The target is the GST C-terminal domain of mouse glutathione S-transferase theta-1.

Target sequence: DLQARARVDEYLAWQHTGLRRSCLRALWHKVMFPVFLGEQIPPETLAATLAELDVNLQVLEDKFLQDKDFLVGPHISLADLVAITELMHPVGGGCPVFEGHPRLAAWYQRVEAAVGKDLFREAHEVILKVKDCPP

Starting minibinder: SELFYLFFLLLNGDLDDETIKEALDKAEEILKKNNSDNTKIVIFFVLPYLAPYTDNPELLRRIFEFAEKVDNDPYSSLFQFIFKLYRRHH

This is the structural model for those sequences.
């Protein structure tokens, strides 16, 4: 379906510069640099990173998801799979991704159910174990 | 460090095939020089993110080969989740 593909491509173009970068930066500033690489990130830099993430989560919720079941319509698509993959890291890293974003919270559960809770939980638990490692 | 280069490459570049190839080349280069558990963990959290951004079969093969090489790694389930999800929906 060319229209469905076009809507997915529109989302991917936006999230490429918005959600992806915000999620990548949040994961690296909160977990990868300090926990695994021993590189401290200034608190004001981390706060700015998390604020940027929250802005992009609001755009995701208000502009793309709205009241739909999935990002581009009633059925799961590549847009949802990319989005959930990007969100999994800040969620597992302990960022309050769903605070103030109740439609995203519900959507996240719908995607989890569609892809399979056992597989999703196993991957999520790996991230949680990493975050909980003592310094 | 070389891991900072990889991070900034992925953060600032468009994830087109040229950038994905460069990231995969850099990751392989890093692992040849330093195969510590922490280095592997950082790289293995990065590489699965590349699969949704390319239809190039050679790049996909390289991405998926990392998952096959880490069967006993404690973080392999994240690789497997992303690869299984991506394969099911492509």
């Amino acid at each position: 379906d060319l229209q469905a593909r076009a809507r997915v491509d529109e989302y991917l173009a936006w999230q490429h510069t918005g959600l992806r970068r915000s999620c990548l930066r949040a994961l690296w500033h909160k977990v990868m640099f300090p926990v695994f690489l021993g590189e401290q990130i200034p608190p004001e830099t981390l706060a700015a990173t998390l604020a940027e993430l929250d802005v992009n989560l609001q755009v995701l919720e208000d502009k793309f998801l709205q009241d739909k079941d999935f990002l581009v319509g009633p059925h799961i698509s590549l847009a949802d799979l990319v989005a959930i993959t990007e969100l999994m890291h800040p969620v597992g890293g302990g960022c309050p991704v769903f605070e103030g974003h109740p439609r995203l919270a519900a959507w996240y559960q719908r995607v989890e159910a569609a892809v399979g809770k056992d597989l999703f939980r196993e991957a999520h638990e790996v991230i949680l174990k990493v975050k909980d490692c003592p310094p | 460090s070389e891991l900072f280069y990889l991070f900034f490459l992925l953060l600032n570049g468009d994830l087109d095939d040229e950038t994905i190839k460069e990231a995969l080349d850099k990751a392989e280069e890093i692992l040849k020089k330093n195969n510590s558990d922490n280095t592997k963990i950082v790289i293995f959290f990065v590489l699965p993110y590349l699969a949704p951004y390319t239809d190039n079969p050679e790049l996909l093969r390289r991405i998926f080969e990392f998952a096959e090489k880490v069967d006993n790694d404690p973080y392999s389930s994240l690789f497997q989740f992303i690869f299984k999800l991506y394969r099911r929906h492509h």

All structures and binding outcomes here are computational predictions, and none comes from an assay.

Status of Asn12Phe/Pro52Asn: predicted affinity diminished versus the starting design. Binder Asn12, in a loop, originally makes a backbone hydrogen bond to target Arg21, and Pro52 in helix 3 rests against target Val82. The variant cannot be placed reliably on the target, so neither edit can be singled out. The starting design remains the current lead.

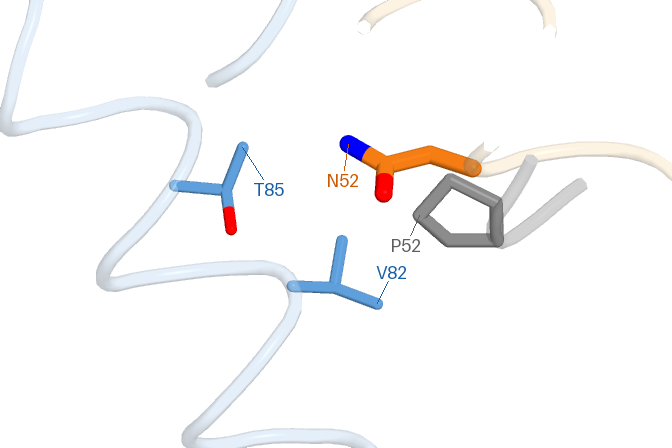
Pro52Asn beside target Val82 and Thr85, with the old side chain in gray, the new one in orange and target residues in blue. The close-ups each come from a single predicted structure, whose polar contacts are dashed; the text counts only contacts that most of the models share.

Under the Phe7Tyr/Asp55Ala/Tyr75Asn variant, interaction with the target is predicted to be favoured. In helix 1, binder Tyr7 keeps the aromatic packing against target Trp28 and Phe33 but leaves Leu24 and Arg25. Binder position 55 has no lasting contact either way, and Asn75 gives up the tyrosine's contact with target Val126 and Val130. Nearby, binder Ser77 gains a hydrogen bond to target Glu122. These mixed changes do not clearly explain the gain. All three edits are carried forward.

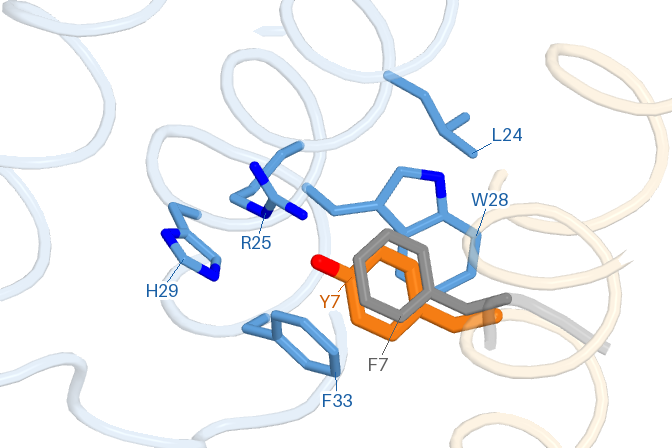
Phe7Tyr among target Leu24, Arg25, Trp28, His29 and Phe33.

Predicted binding after Leu15Gln/Leu85Asn: reduced. In the current lead, binder Leu15 lies in a loop against target His16 and Arg20, and Leu85 in helix 5 meets target Leu81. Polar amides probably serve these packing roles poorly, though the variant yields no dependable complex to inspect. Both leucines stay.

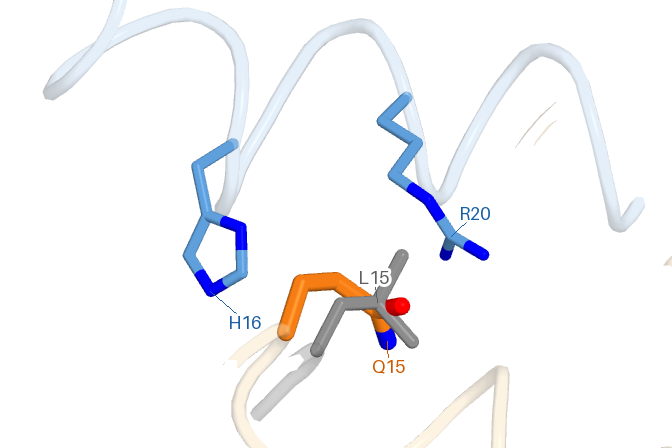
Leu15Gln next to target His16 and Arg20.

With Lys33Glu/Asn38Lys/Val42Phe in place, the binder is expected to bind the target worse. Binder Lys33, in helix 2, has no stable target contact. In helix 3, Asn38 hydrogen-bonds to the backbone of target Phe36, and Val42 nestles among target Trp28, Met32, Phe36 and Leu37. The variant's placement is uncertain, which leaves the cause unresolved, and it is set aside.

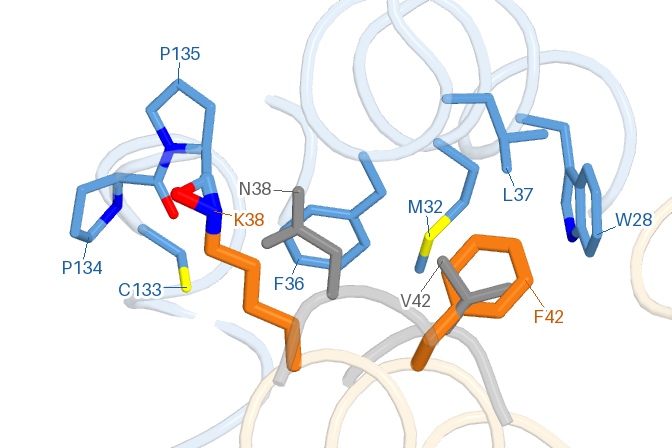
Val42Phe and Asn38Lys with target Trp28, Met32, Phe36, Leu37 and Pro135.

The binder is changed by Leu11Glu/Pro52Lys, and the prediction is enhanced binding. In helix 1, Glu11 keeps the backbone hydrogen bond to target Arg21 and trades leucine's packing for a salt bridge with target Arg25. Where binder Pro52 only grazed target Val82, Lys52 packs against it, hydrogen-bonds to its backbone and to target Thr85, and forms a salt bridge with target Glu86. Each new charge meets an opposite one, a likely source of the gain, though their shares cannot be separated. This variant becomes the current lead.

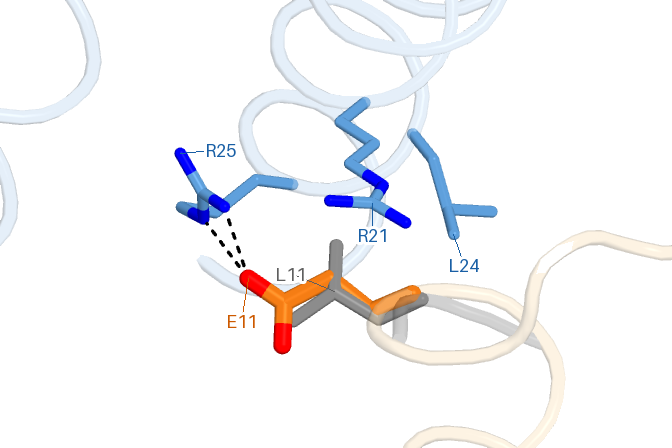
Leu11Glu facing target Arg21, Leu24 and Arg25.

Status of Asn38Tyr/Lys52Ile: computed affinity diminished versus the current lead. Binder Tyr38 stays against target Phe36 but shifts its hydrogen bonding to the backbone of target Pro134 and Pro135. Binder Ile52 packs against target Leu81, Val82 and Thr85, yet its hydrocarbon side chain cannot reproduce lysine's hydrogen bonds or salt bridge. That loss may outweigh the added packing. Neither edit is kept.

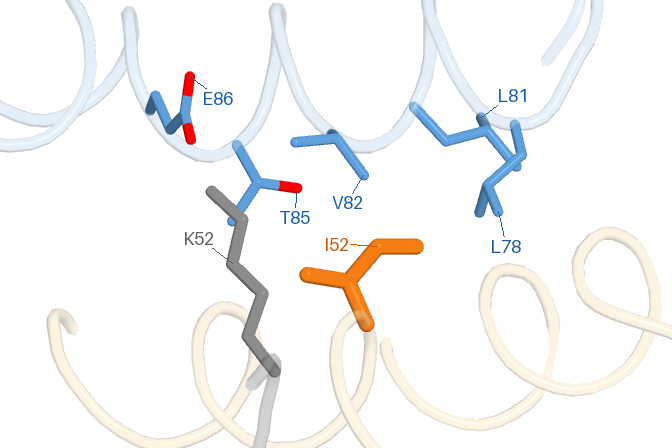
Lys52Ile with target Leu78, Leu81, Val82, Thr85 and Glu86.

Under the Leu10Met/Phe44Leu variant, the modelled interaction is essentially unaffected. Binder Met10 in helix 1 preserves leucine's contacts and also reaches target Trp28, while Leu44 in helix 3 loses phenylalanine's contact with target Val126. The hydrophobic gain and loss may cancel. The current lead stands.

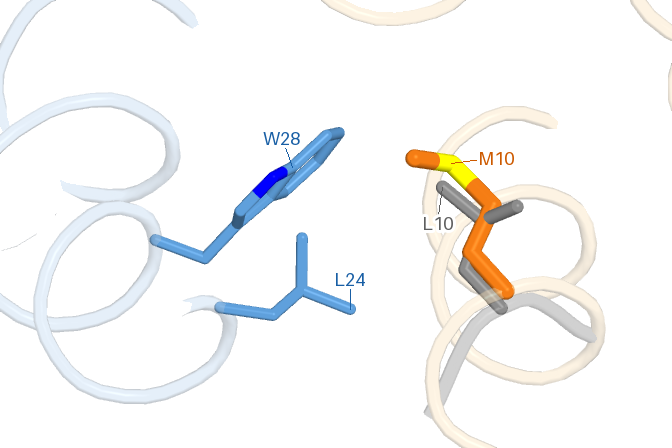
Leu10Met beside target Leu24 and Trp28.

Predicted binding after Gly13Glu/Asn38Lys: improved. Binder Glu13 rests against target Thr17 in place of glycine's backbone hydrogen bonds to target Arg20 and Arg21. The surrounding loop changes partners, with binder Asn12 now bonding through backbone to target Arg20, and Leu15 to target His16. Binder Lys38 loses asparagine's hydrogen bond to target Phe36 but still lies against it, and its longer chain reaches the backbone of target Pro135. Either site could account for the gain. Lys38 also appeared in the weaker Lys33Glu/Asn38Lys/Val42Phe variant, so a losing combination need not rule out each member. Both edits join the current lead.

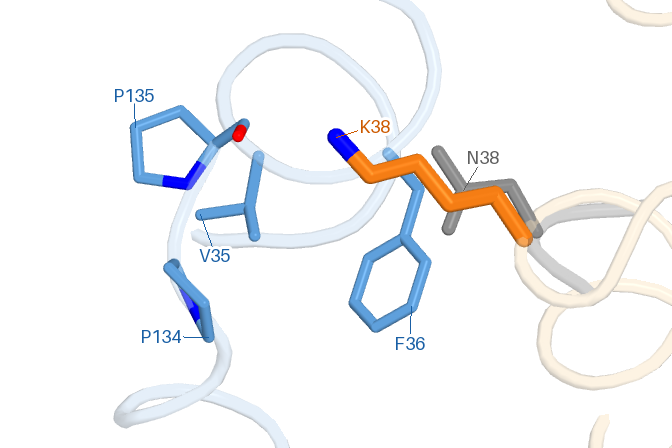
Asn38Lys near target Val35, Phe36, Pro134 and Pro135.

With Glu11Lys/Lys84Gln in place, the binder is predicted to bind far worse. The first edit reverses the charge that pairs with target Arg25, close to target Arg21, so repulsion is a reasonable inference. The second, in helix 5, replaces a lysine that leans on target Leu119. No trustworthy arrangement emerges to distinguish their effects, and both are dropped.

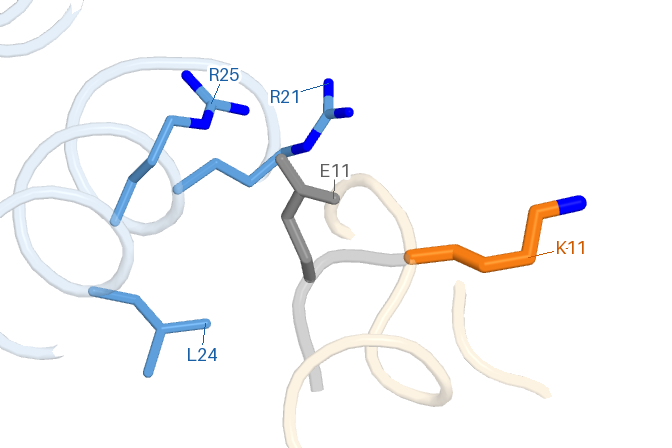
Glu11Lys, laid onto the earlier design's pose, with target Arg21, Leu24 and Arg25.

The binder is changed by Tyr7Thr/Lys38Val/Lys52Tyr, and a large impairment of computed binding follows. The new contacts cannot be read with confidence, but the old ones suggest several costs. Binder Thr7 lacks the ring that covers target Leu24, Trp28 and Phe33, Val38 has no side-chain donor for target Pro135, and Tyr52 has no charge to pair with target Glu86. The current lead is unchanged.

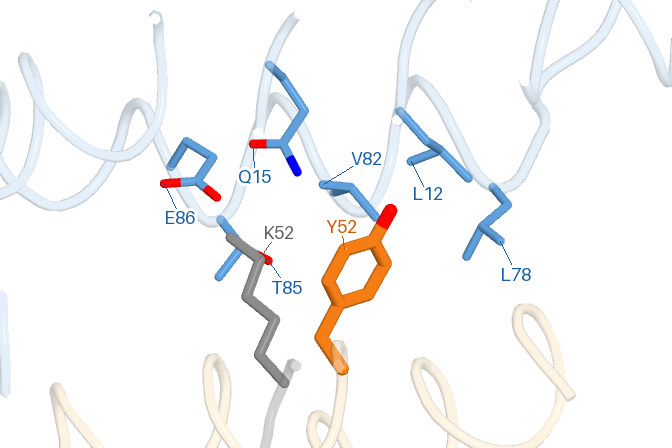
Lys52Tyr among target Gln15, Val82, Thr85 and Glu86.

Status of Leu78Phe/Lys84Ile: predicted affinity roughly retained from the current lead. In helix 5, binder Phe78 settles against target Ala123 and His124, which leucine only brushes, while Ile84 loses lysine's contact with target Leu119. Packing appears to be redistributed without net benefit, and neither edit is adopted.

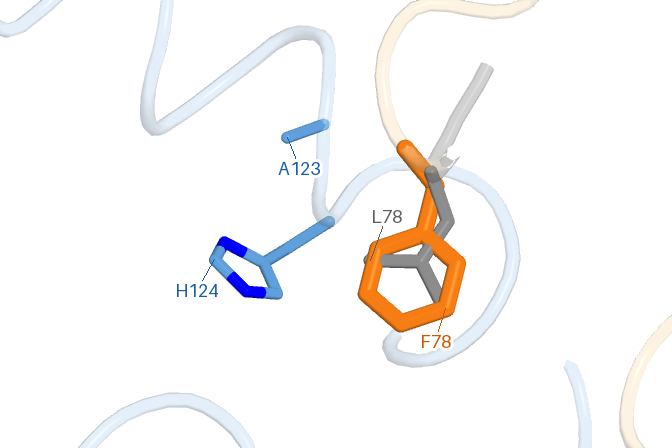
Leu78Phe beside target Ala123 and His124.

Under the Phe4Ile/Val46Tyr variant, interaction is expected to be disfavoured. Binder Ile4 in helix 1 still touches target Phe33 but no longer Glu39. In helix 3, Tyr46 extends valine's packing on target Trp28 to Leu24 and His89, and hydrogen-bonds to Trp28. Meanwhile, binder Tyr49 loses its hold on target Arg20, and Phe44 leaves target Val126. The bulky ring may gain contacts at its neighbours' expense, although the smaller residue at position 4 could also matter. Both edits are discarded.

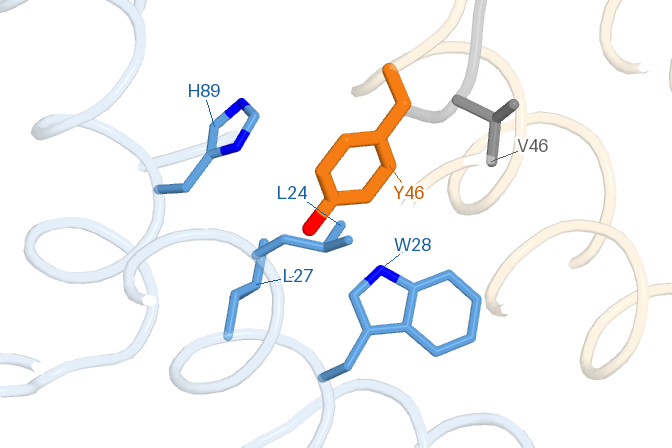
Val46Tyr among target Leu24, Leu27, Trp28 and His89.

Modelled binding after Glu13Pro/Leu15Ile: reduced. Binder position 13 moves its contact from target Thr17 to Arg21, while Ile15 keeps the backbone hydrogen bond to target His16 and packs against His16 and Arg20. The contacts do not explain the decline, though proline and a beta-branched residue might restrict the loop unfavourably. The current lead stays.

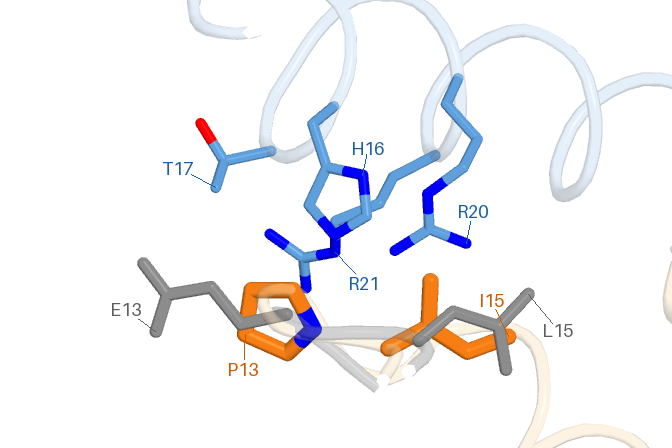
Glu13Pro and Leu15Ile with target His16, Thr17, Arg20 and Arg21.

With Glu13Pro/Leu15Ile/Lys52Gln in place, the binder is predicted to bind far worse than the current lead. Binder Pro13 now touches target Thr17 and Arg21, and Ile15 retains only target Arg20. Because the loop edits repeat the previous variant, the steeper decline points to Lys52Gln. Neutral glutamine merely skims target Val82, Thr85 and Glu86, without lysine's salt bridge or hydrogen bonds, which suggests that polarity alone is insufficient here. Nothing is carried forward.

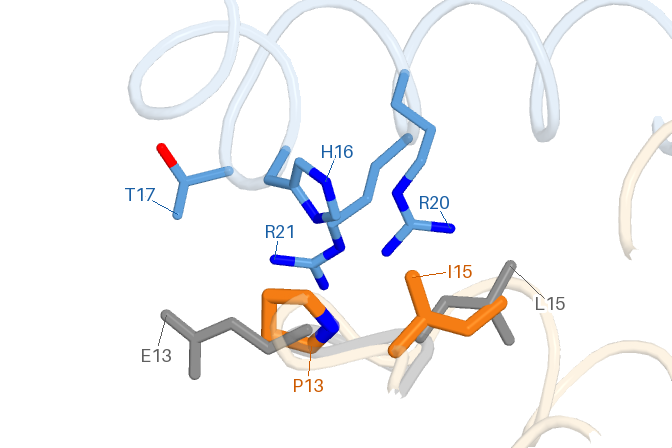
Glu13Pro and Leu15Ile in this variant, beside target His16, Thr17, Arg20 and Arg21.

The binder is changed by Leu3Tyr/Ser77Gly, and computed binding is enhanced. Tyr3 in helix 1 meets target Leu37 as leucine did, and Gly77 in a loop is as marginal to target Glu122 and Ala123 as serine was. The edited sites thus offer little explanation. Elsewhere, binder Tyr7 exchanges target Leu24 for Arg25 and hydrogen-bonds to target His29, while binder Leu10 reaches target Trp28, so helix 1 may sit more favourably. Both edits are kept.

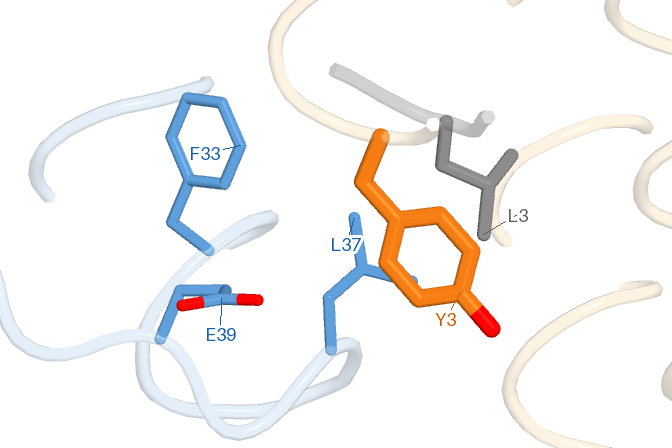
Leu3Tyr near target Phe33, Leu37 and Glu39.

Status of Val42Phe/Phe45Tyr: predicted affinity about the same as the current lead's. In helix 3, binder Phe42 keeps target Trp28, Met32 and Phe36 but loses Leu37. Binder Tyr45 adds packing and hydrogen bonds with target Trp28 and His89. However, the contacts just gained by binder Tyr7 and Leu10 disappear, so gains on one helix may be offset on another. The edits are not retained.

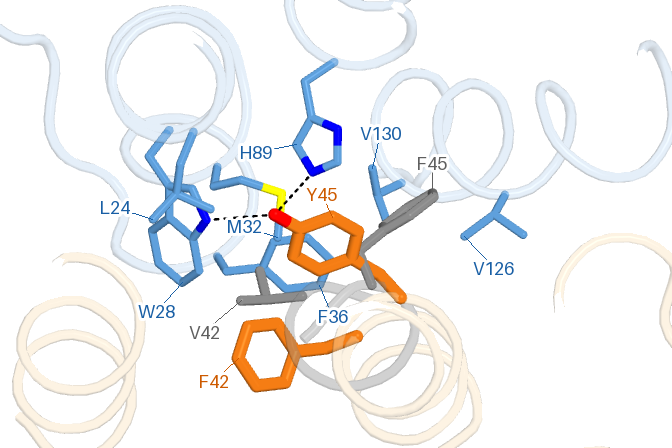
Phe45Tyr and Val42Phe with target Trp28, Met32, Phe36, His89, Val126 and Val130.

The best design overall carries Leu3Tyr/Phe7Tyr/Leu11Glu/Gly13Glu/Asn38Lys/Pro52Lys/Asp55Ala/Tyr75Asn/Ser77Gly. It is predicted to bind far better than the starting design, and its interface is modelled with confidence.

Final sequence: SEYFYLYFLLENEDLDDETIKEALDKAEEILKKNNSDKTKIVIFFVLPYLAKYTANPELLRRIFEFAEKVDNDPNSGLFQFIFKLYRRHH

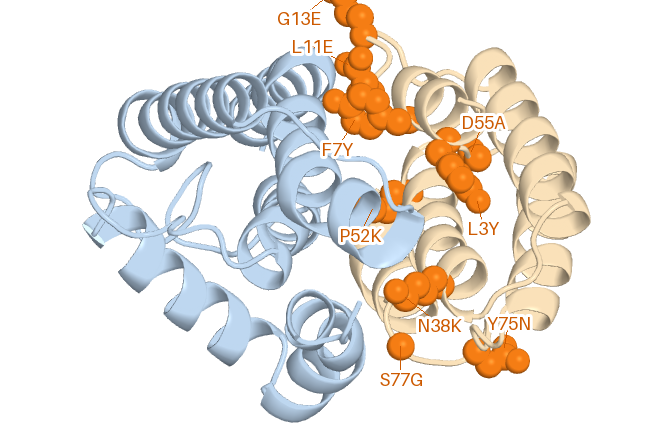
The whole final complex, with the target in pale blue, the binder in pale orange and side chains that differ from the start as orange spheres.

The predictions favour a binder that covers the target's hydrophobic surface and matches the charges beside it. The best-supported choice is lysine at binder position 52, reaching target Thr85 and Glu86: every variant with asparagine, isoleucine, tyrosine or glutamine there fares worse, though each also carries other edits. Binder position 11 appears to suit glutamate, facing target Arg21 and Arg25, and a positive charge there is best avoided.

Around target Trp28, Met32, Phe33, Phe36 and Leu37, the models favour aromatic residues at binder positions 3, 4, 7 and 45, with compact valines sufficient at 42 and 46. Binder Lys38 extends this patch to target Pro135, while Tyr49 and Tyr53 combine packing with hydrogen bonds around target Gln15, Arg20 and Glu86. Binder residues 10 to 15 supply backbone hydrogen bonds to target His16, Arg20 and Arg21, and hydrophobic Phe81 and Leu85 on binder helix 5 cover target Leu81 and Val115.

The combined edits argue against polar replacements for binder Leu15 and Leu85, against proline at 13 together with isoleucine at 15, and against losing the ring at 7. Larger rings at 42, 45, 46 or 78 bring no predicted benefit in the combinations tried, so any added contact needs weighing against what the rest of the interface gives up.